How does a protein grip a surface where greasy side chains lie right beside charged ones? It has to cover the nonpolar parts without stranding a charge away from water. That was the problem posed by a largely helical site on a STAS domain-containing protein from Cerasicoccus.

Here is the target: MSTEHFTVQDLENGRLILLQGQLHAAACGSMNDDLLAVCEETDGPVTFDLGGVSFVASSFLRTVLTVNRAKARDAGFAIINVQPEVKKVFKMAGLWDALGMSKTN

And here is the starting binder, a nanobody: QVQLVESGGGLVQAGGSLRLSCAASGSLSGIIEMGWYRQAPGKQRELVAAILLGIFTSYADSVKGRFTISRDNAKNTVYLQMNSLKPGDTAVYYCNLDLLRGLIFYDYWGQGTQVTVSS

This is the structural model for those sequences.
């Protein structure tokens, strides 16, 4: 599945989701629903690659927490390649360590 | 238990200016984002401007260079300065507040304030 904000790559175990762009509230509306649907249909672990992401809004952070709640205990959830400005957002929101991002970035 | 009170809307001629205010009160620990959305008749609600964590601003392309969002952290008040107004800016403007507490998001909306820009 591919949209203007993300591409899904099937792995031998799980899926890699490559996100890109500025994930503003307006841009995040349908994207967030599509992301949740992809994660729900994935039996294995999910990884978000934020290497192409230069900005995140609170609606994206909400989606990340929803995916983390659904996946982290069982199949697994990781976030990688976070750019410095986006890292600041996750840290200031108190989510960097809570989401295990210090271990994967 | 959060209350958002918008003010500053009204009727203005094209090219004019308005300043919207939104005062937040109640249980406000964990504010993550405050912002303004607008909805014109027959249209979907759209982002106008937001300020994330008090410092990261974003704007819709249609308002960049004309609108400025700012926040008074001491008063938990967000402002939208709207300059060079166009008839296409006519809409109900809504204040939005997102809180993050214990990894749970809460969102709140004001009742809206009408902005009408006459040609």
């Amino acid at each position: 599945m591919s949209t203007e904000h993300f591409t899904v790559q099937d792995l031998e175990n799980g899926r890699l989701i490559l996100l890109q762009g500025q994930l503003h509230a307006a841009a995040c509306g349908s994207m967030n629903d599509d992301l949740l649907a992809v994660c729900e249909e994935t039996d294995g672990p999910v990884t978000f690659d934020l290497g192409g992401v230069s900005f995140v809004a609170s609606s994206f952070l909400r989606t990340v927490l929803t995916v983390n709640r659904a996946k982290a205990r069982d199949a697994g959830f990781a976030i990688i390649n976070v750019q410095p400005e986006v890292k600041k957002v996750f840290k200031m929101a108190g989510l960097w360590d809570a989401l295990g991002m210090s271990k994967t970035n | 238990q959060v209350q958002l009170v918008e003010s500053g809307g009204g009727l203005v001629q094209a090219g004019g200016s308005l300043r919207l205010s939104c005062a937040a009160s109640g249980s406000l620990s964990g504010i993550i984002e405050m912002g303004w959305y607008r909805q014109a008749p027959g249209k979907q609600r759209e982002l106008v401007a937001a300020i994330l964590l008090g410092i990261f601003t974003s704007y819709a392309d249609s308002v960049k260079g004309r609108f400025t969002i700012s926040r008074d952290n001491a008063k938990n008040t967000v402002y939208l300065q709207m300059n060079s107004l166009k008839p296409g800016d006519t809409a109900v403007y809504y204040c939005n507040l997102d809180l993050l507490r214990g990894l749970i998001f809460y969102d709140y909306w004001g009742q809206g304030t009408q902005v009408t820009v006459s040609s």

Every structure and effect you will hear about was computed, and none comes from a binding experiment. I number residues sequentially along each chain, rather than by an antibody scheme. Each round made one substitution in the parent sequence, meaning the best design up to that point.

We began in CDR2 with S58D, which was predicted to stabilize the complex. The binder's serine had rested against the target's Phe55. Aspartate kept that contact and added hydrogen bonds to the target's His24 and the backbone of Ala25, plausibly anchoring it to this polar spot. It joined the parent sequence.

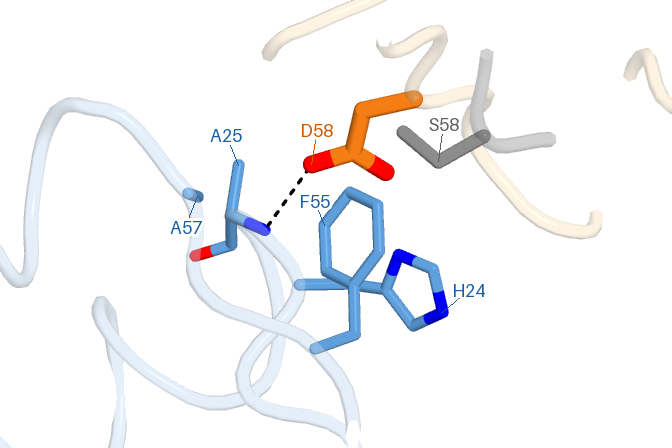
S58D beside target His24, Ala25, Phe55 and Ala57, with the old side chain gray, the new one orange and target residues blue. Here and below, any dashes link polar atoms that lie close in one sampled model; the text counts only contacts that most of the models share.

E33Q, in CDR1, left predicted affinity about the same. Glutamate and glutamine both lay against the target's Ser58, so the charge seemed to matter little. Glutamate stayed.

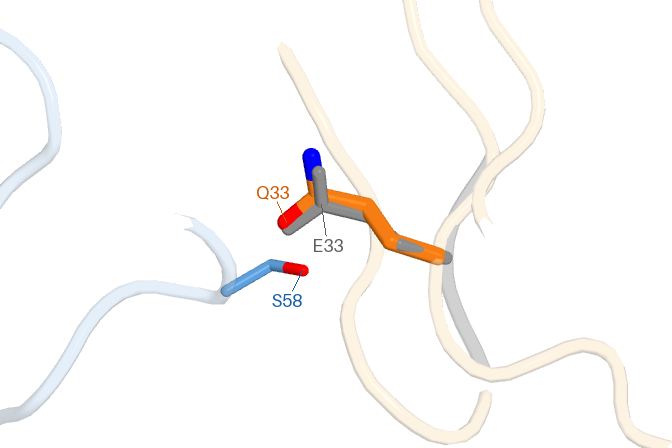
E33Q beside target Ser58.

Back in CDR2, F56W was expected to enhance affinity. Phenylalanine had touched the target's Lys88, Val89 and Met92. Tryptophan kept these, reached Phe55 and Glu85, and hydrogen-bonded to that glutamate. A broad ring with an NH donor seems well suited to such a mixed surface, and it was carried forward.

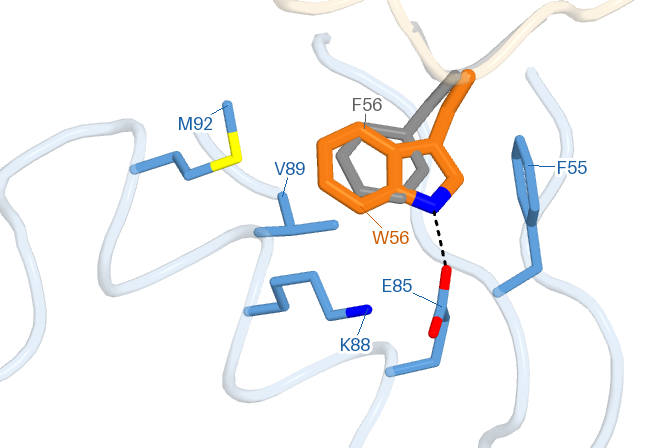
F56W with target Phe55, Glu85, Lys88, Val89 and Met92.

L53I, also in CDR2, was predicted to destabilize the complex severely. Leucine had contacted the target's Val89, Met92 and Ala93, but isoleucine missed Val89. Nearby, the binder's Ile55 left Met92 and its Trp56 lost the bond to Glu85. Branching closer to the backbone may have disturbed the loop's fit.

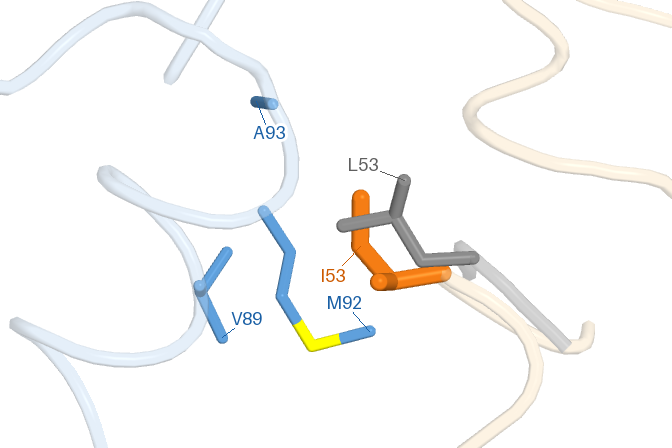
L53I with target Val89, Met92 and Ala93.

With W56S, expected affinity fell. Of the target surface that tryptophan had covered, serine touched only Phe55, presumably being too short to reach the helix carrying Glu85 and Met92.

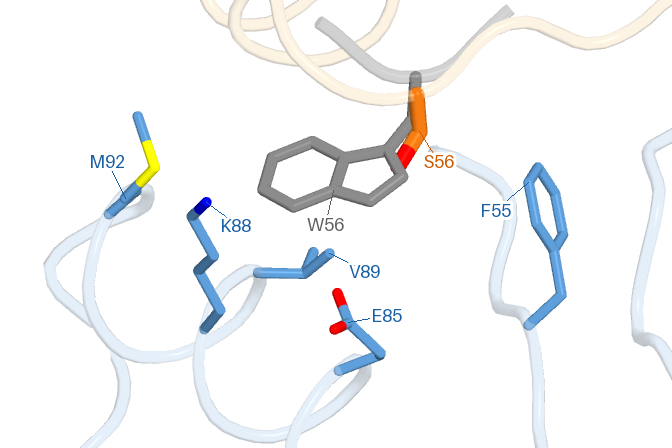
W56S with target Phe55, Glu85, Lys88, Val89 and Met92.

Next came L52R in CDR2, predicted to destabilize the complex greatly. Leucine had only grazed the target's Val56, Ser58 and Val89. The arginine variant could not be placed reliably, so I have no new contacts to explain the result, though a long, charged side chain may not fit there.

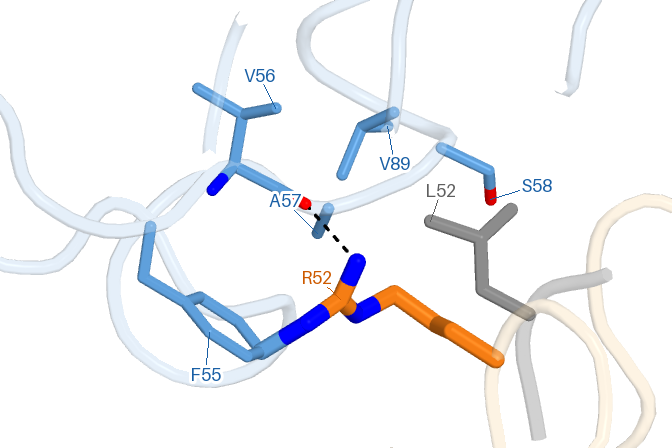
L52R near target Phe55, Val56, Ala57, Ser58 and Val89.

L53G was expected to reduce affinity sharply. Glycine gave up leucine's hold on the target's Val89 and Ala93 and scarcely met Met92, while the binder's Ile55 again lost its contact. Together with isoleucine, this suggested that both leucine's bulk and its shape mattered.

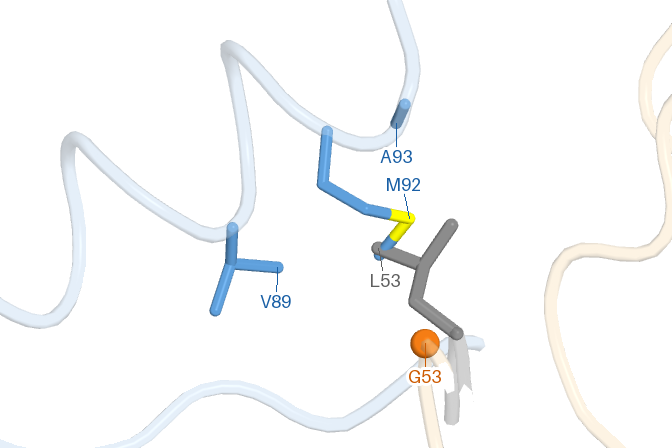
L53G with target Val89, Met92 and Ala93.

In CDR3, L100W brought a large predicted loss of stability to the complex. Leucine had leaned on the target's Leu95. Tryptophan touched Leu65 as well, but the binder's Leu103 lost its own contact with Leu65, so the ring may have crowded out a neighbor.

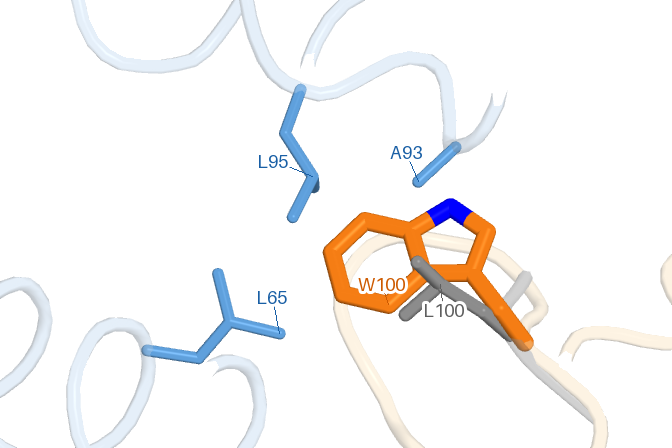
L100W with target Leu65, Ala93 and Leu95.

For I104F, further along CDR3, the prediction was essentially no change in affinity. Isoleucine had just brushed the target's Leu65, whereas phenylalanine lay against Arg69. The new contact brought no evident benefit, and isoleucine remained.

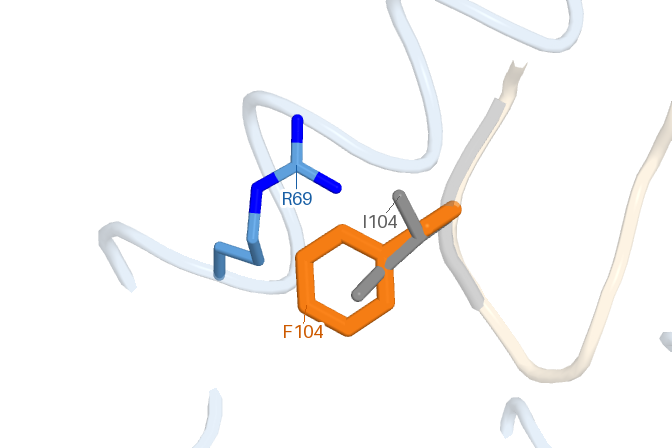
I104F beside target Arg69.

Next door, L103F was predicted neither to stabilize nor to destabilize the complex appreciably. Phenylalanine extended leucine's contact with the target's Leu65 to Leu95, Ala98 and Leu99. Other contacts came and went across the interface, perhaps canceling any gain, and the parent sequence kept leucine.

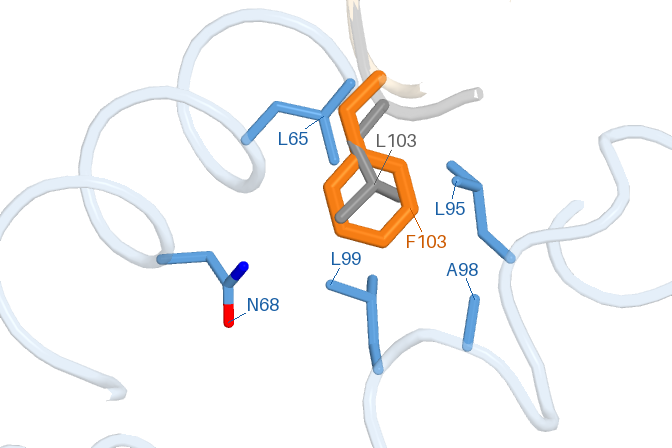
L103F with target Leu65, Asn68, Leu95, Ala98 and Leu99.

D58N was expected to reduce affinity. Asparagine still touched the target's His24, but lost aspartate's packing on Phe55 and its hydrogen bonds to His24 and Ala25. Since serine had also lacked those bonds, the carboxylate, a strong hydrogen-bond acceptor, was probably what counted.

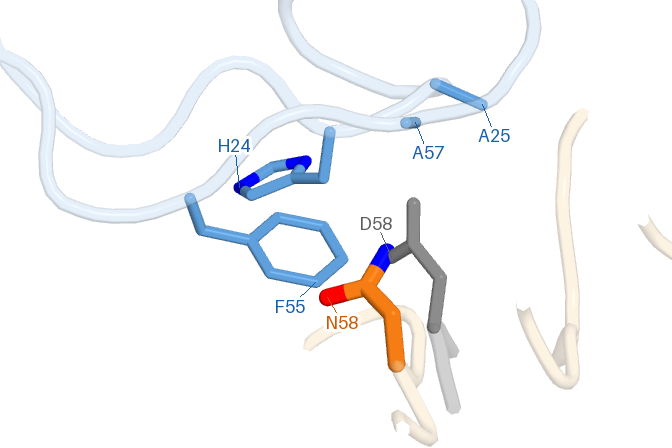
D58N with target His24, Ala25, Phe55 and Ala57.

F105R, in CDR3, was predicted to destabilize the complex badly. Phenylalanine had lain across the target's Leu61, Arg62 and Leu65. No trustworthy binding arrangement emerged for the variant, so I can only infer that a positive charge was ill suited to two leucines and another arginine.

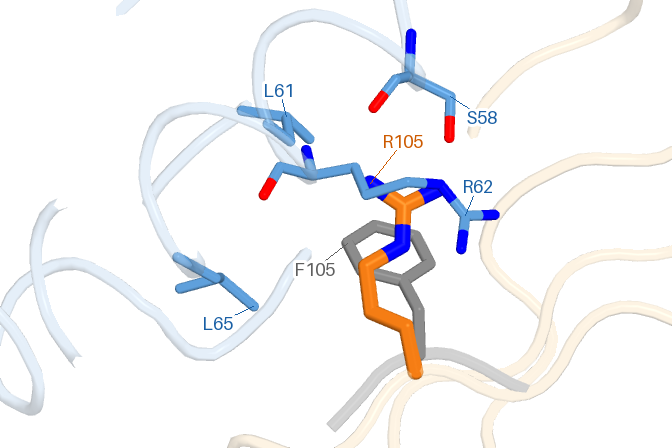
F105R laid onto the earlier design's pose, with target Ser58, Leu61, Arg62 and Leu65.

Expected affinity hardly moved with I55V in CDR2. Isoleucine had packed against the target's Met92, and the shorter valine only skimmed it, suggesting that this contact alone contributed little. Isoleucine was retained.

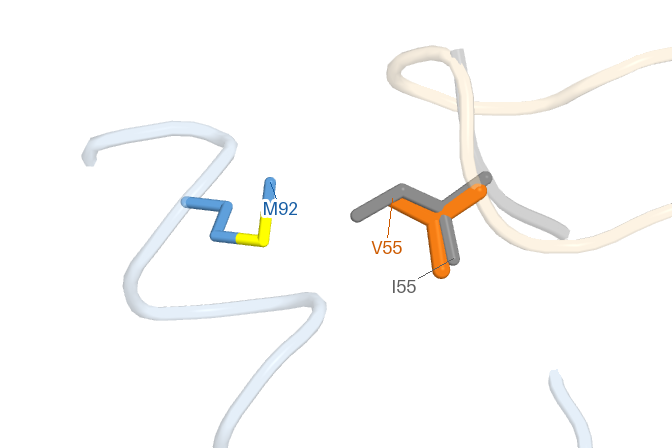
I55V beside target Met92.

W56V was predicted to destabilize the complex. Like serine, valine touched only the target's Phe55, losing Glu85, Lys88, Val89 and Met92. Being hydrophobic was apparently insufficient without tryptophan's reach.

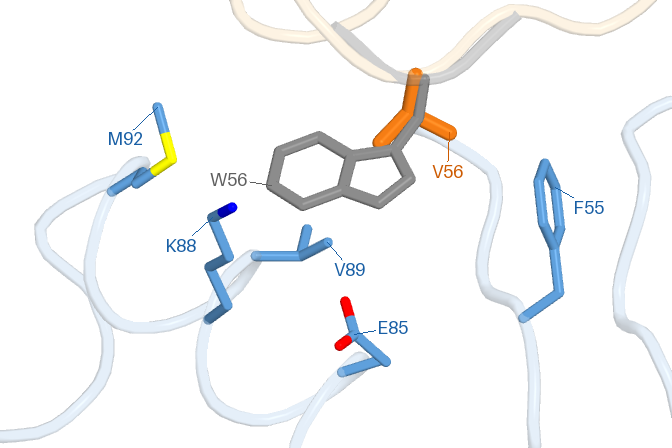
W56V with target Phe55, Glu85, Lys88, Val89 and Met92.

With F105E, a steep reduction in affinity was expected. Glutamate formed a salt bridge with the target's Arg62, but abandoned phenylalanine's contacts with Leu61 and Leu65. Both charges had now fared poorly here, which pointed to covering those leucines as this position's real job.

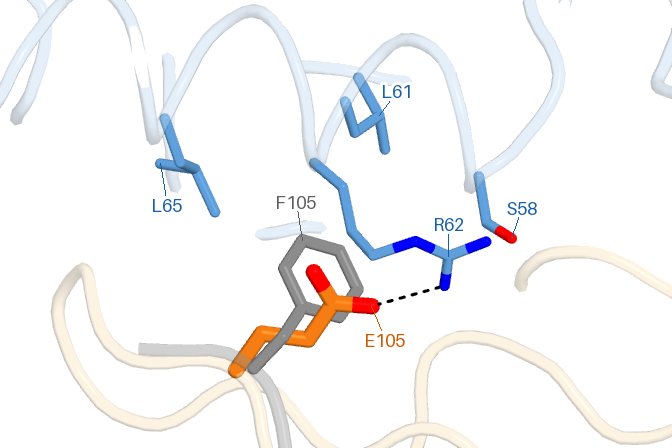
F105E with target Ser58, Leu61, Arg62 and Leu65.

D98A, in CDR3, was expected to enhance affinity. Aspartate had made a hydrogen bond to the target's Ser58 and a salt bridge to Arg62, whereas alanine hardly reached Arg62. Yet the binder's Glu33 now bonded to that serine, and its Asp107 paired with that arginine. Perhaps three acids had been competing for these partners, and removing one spared the cost of stripping away its water. Alanine entered the parent sequence.

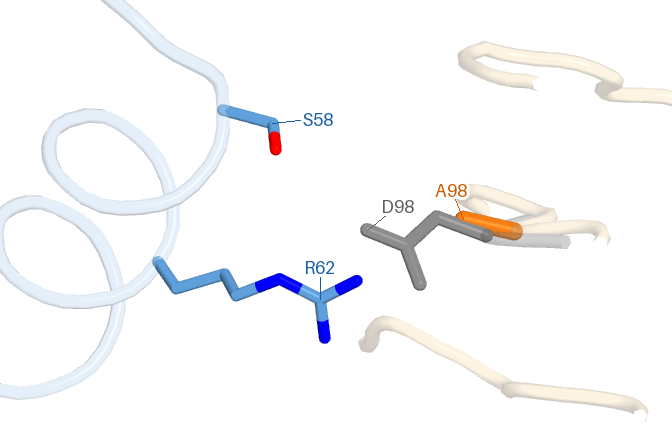
D98A with target Ser58 and Arg62.

That made S58D/F56W/D98A the best design overall. It was predicted to form a far more stable complex than the starting nanobody, with a confidently modelled interface.

Here is its sequence: QVQLVESGGGLVQAGGSLRLSCAASGSLSGIIEMGWYRQAPGKQRELVAAILLGIWTDYADSVKGRFTISRDNAKNTVYLQMNSLKPGDTAVYYCNLALLRGLIFYDYWGQGTQVTVSS

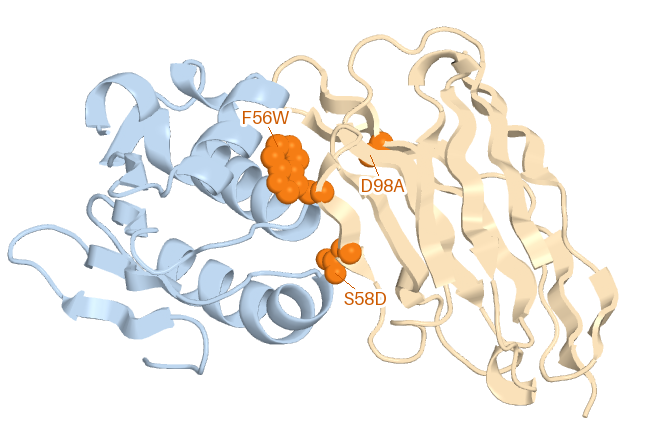
The whole final complex, with the target pale blue, the binder pale orange and side chains that differ from the start as orange spheres.

So what does this target want from a binder? In CDR2, the predictions favor leucine at 53 against the target's Met92 and Ala93, tryptophan at 56 spanning Phe55 and the helix from Glu85 to Met92, and aspartate at 58 bonding to His24 and Ala25. In CDR3, they favor phenylalanine at 105 over the target's Leu61 and Leu65, and leucine at 100 against Leu95. Alanine is preferred to aspartate at 98, leaving the binder's Glu33 and Asp107 to engage the target's Ser58 and Arg62. Binder positions 33, 55, 103 and 104 tolerated the modest changes tried.

The predictions argue against arginine at binder position 52, either charge at 105, isoleucine or glycine at 53, small side chains at 56, serine or asparagine at 58, and tryptophan at 100. On this surface, they favor nonpolar side chains that fit closely and charges that each have a partner of their own.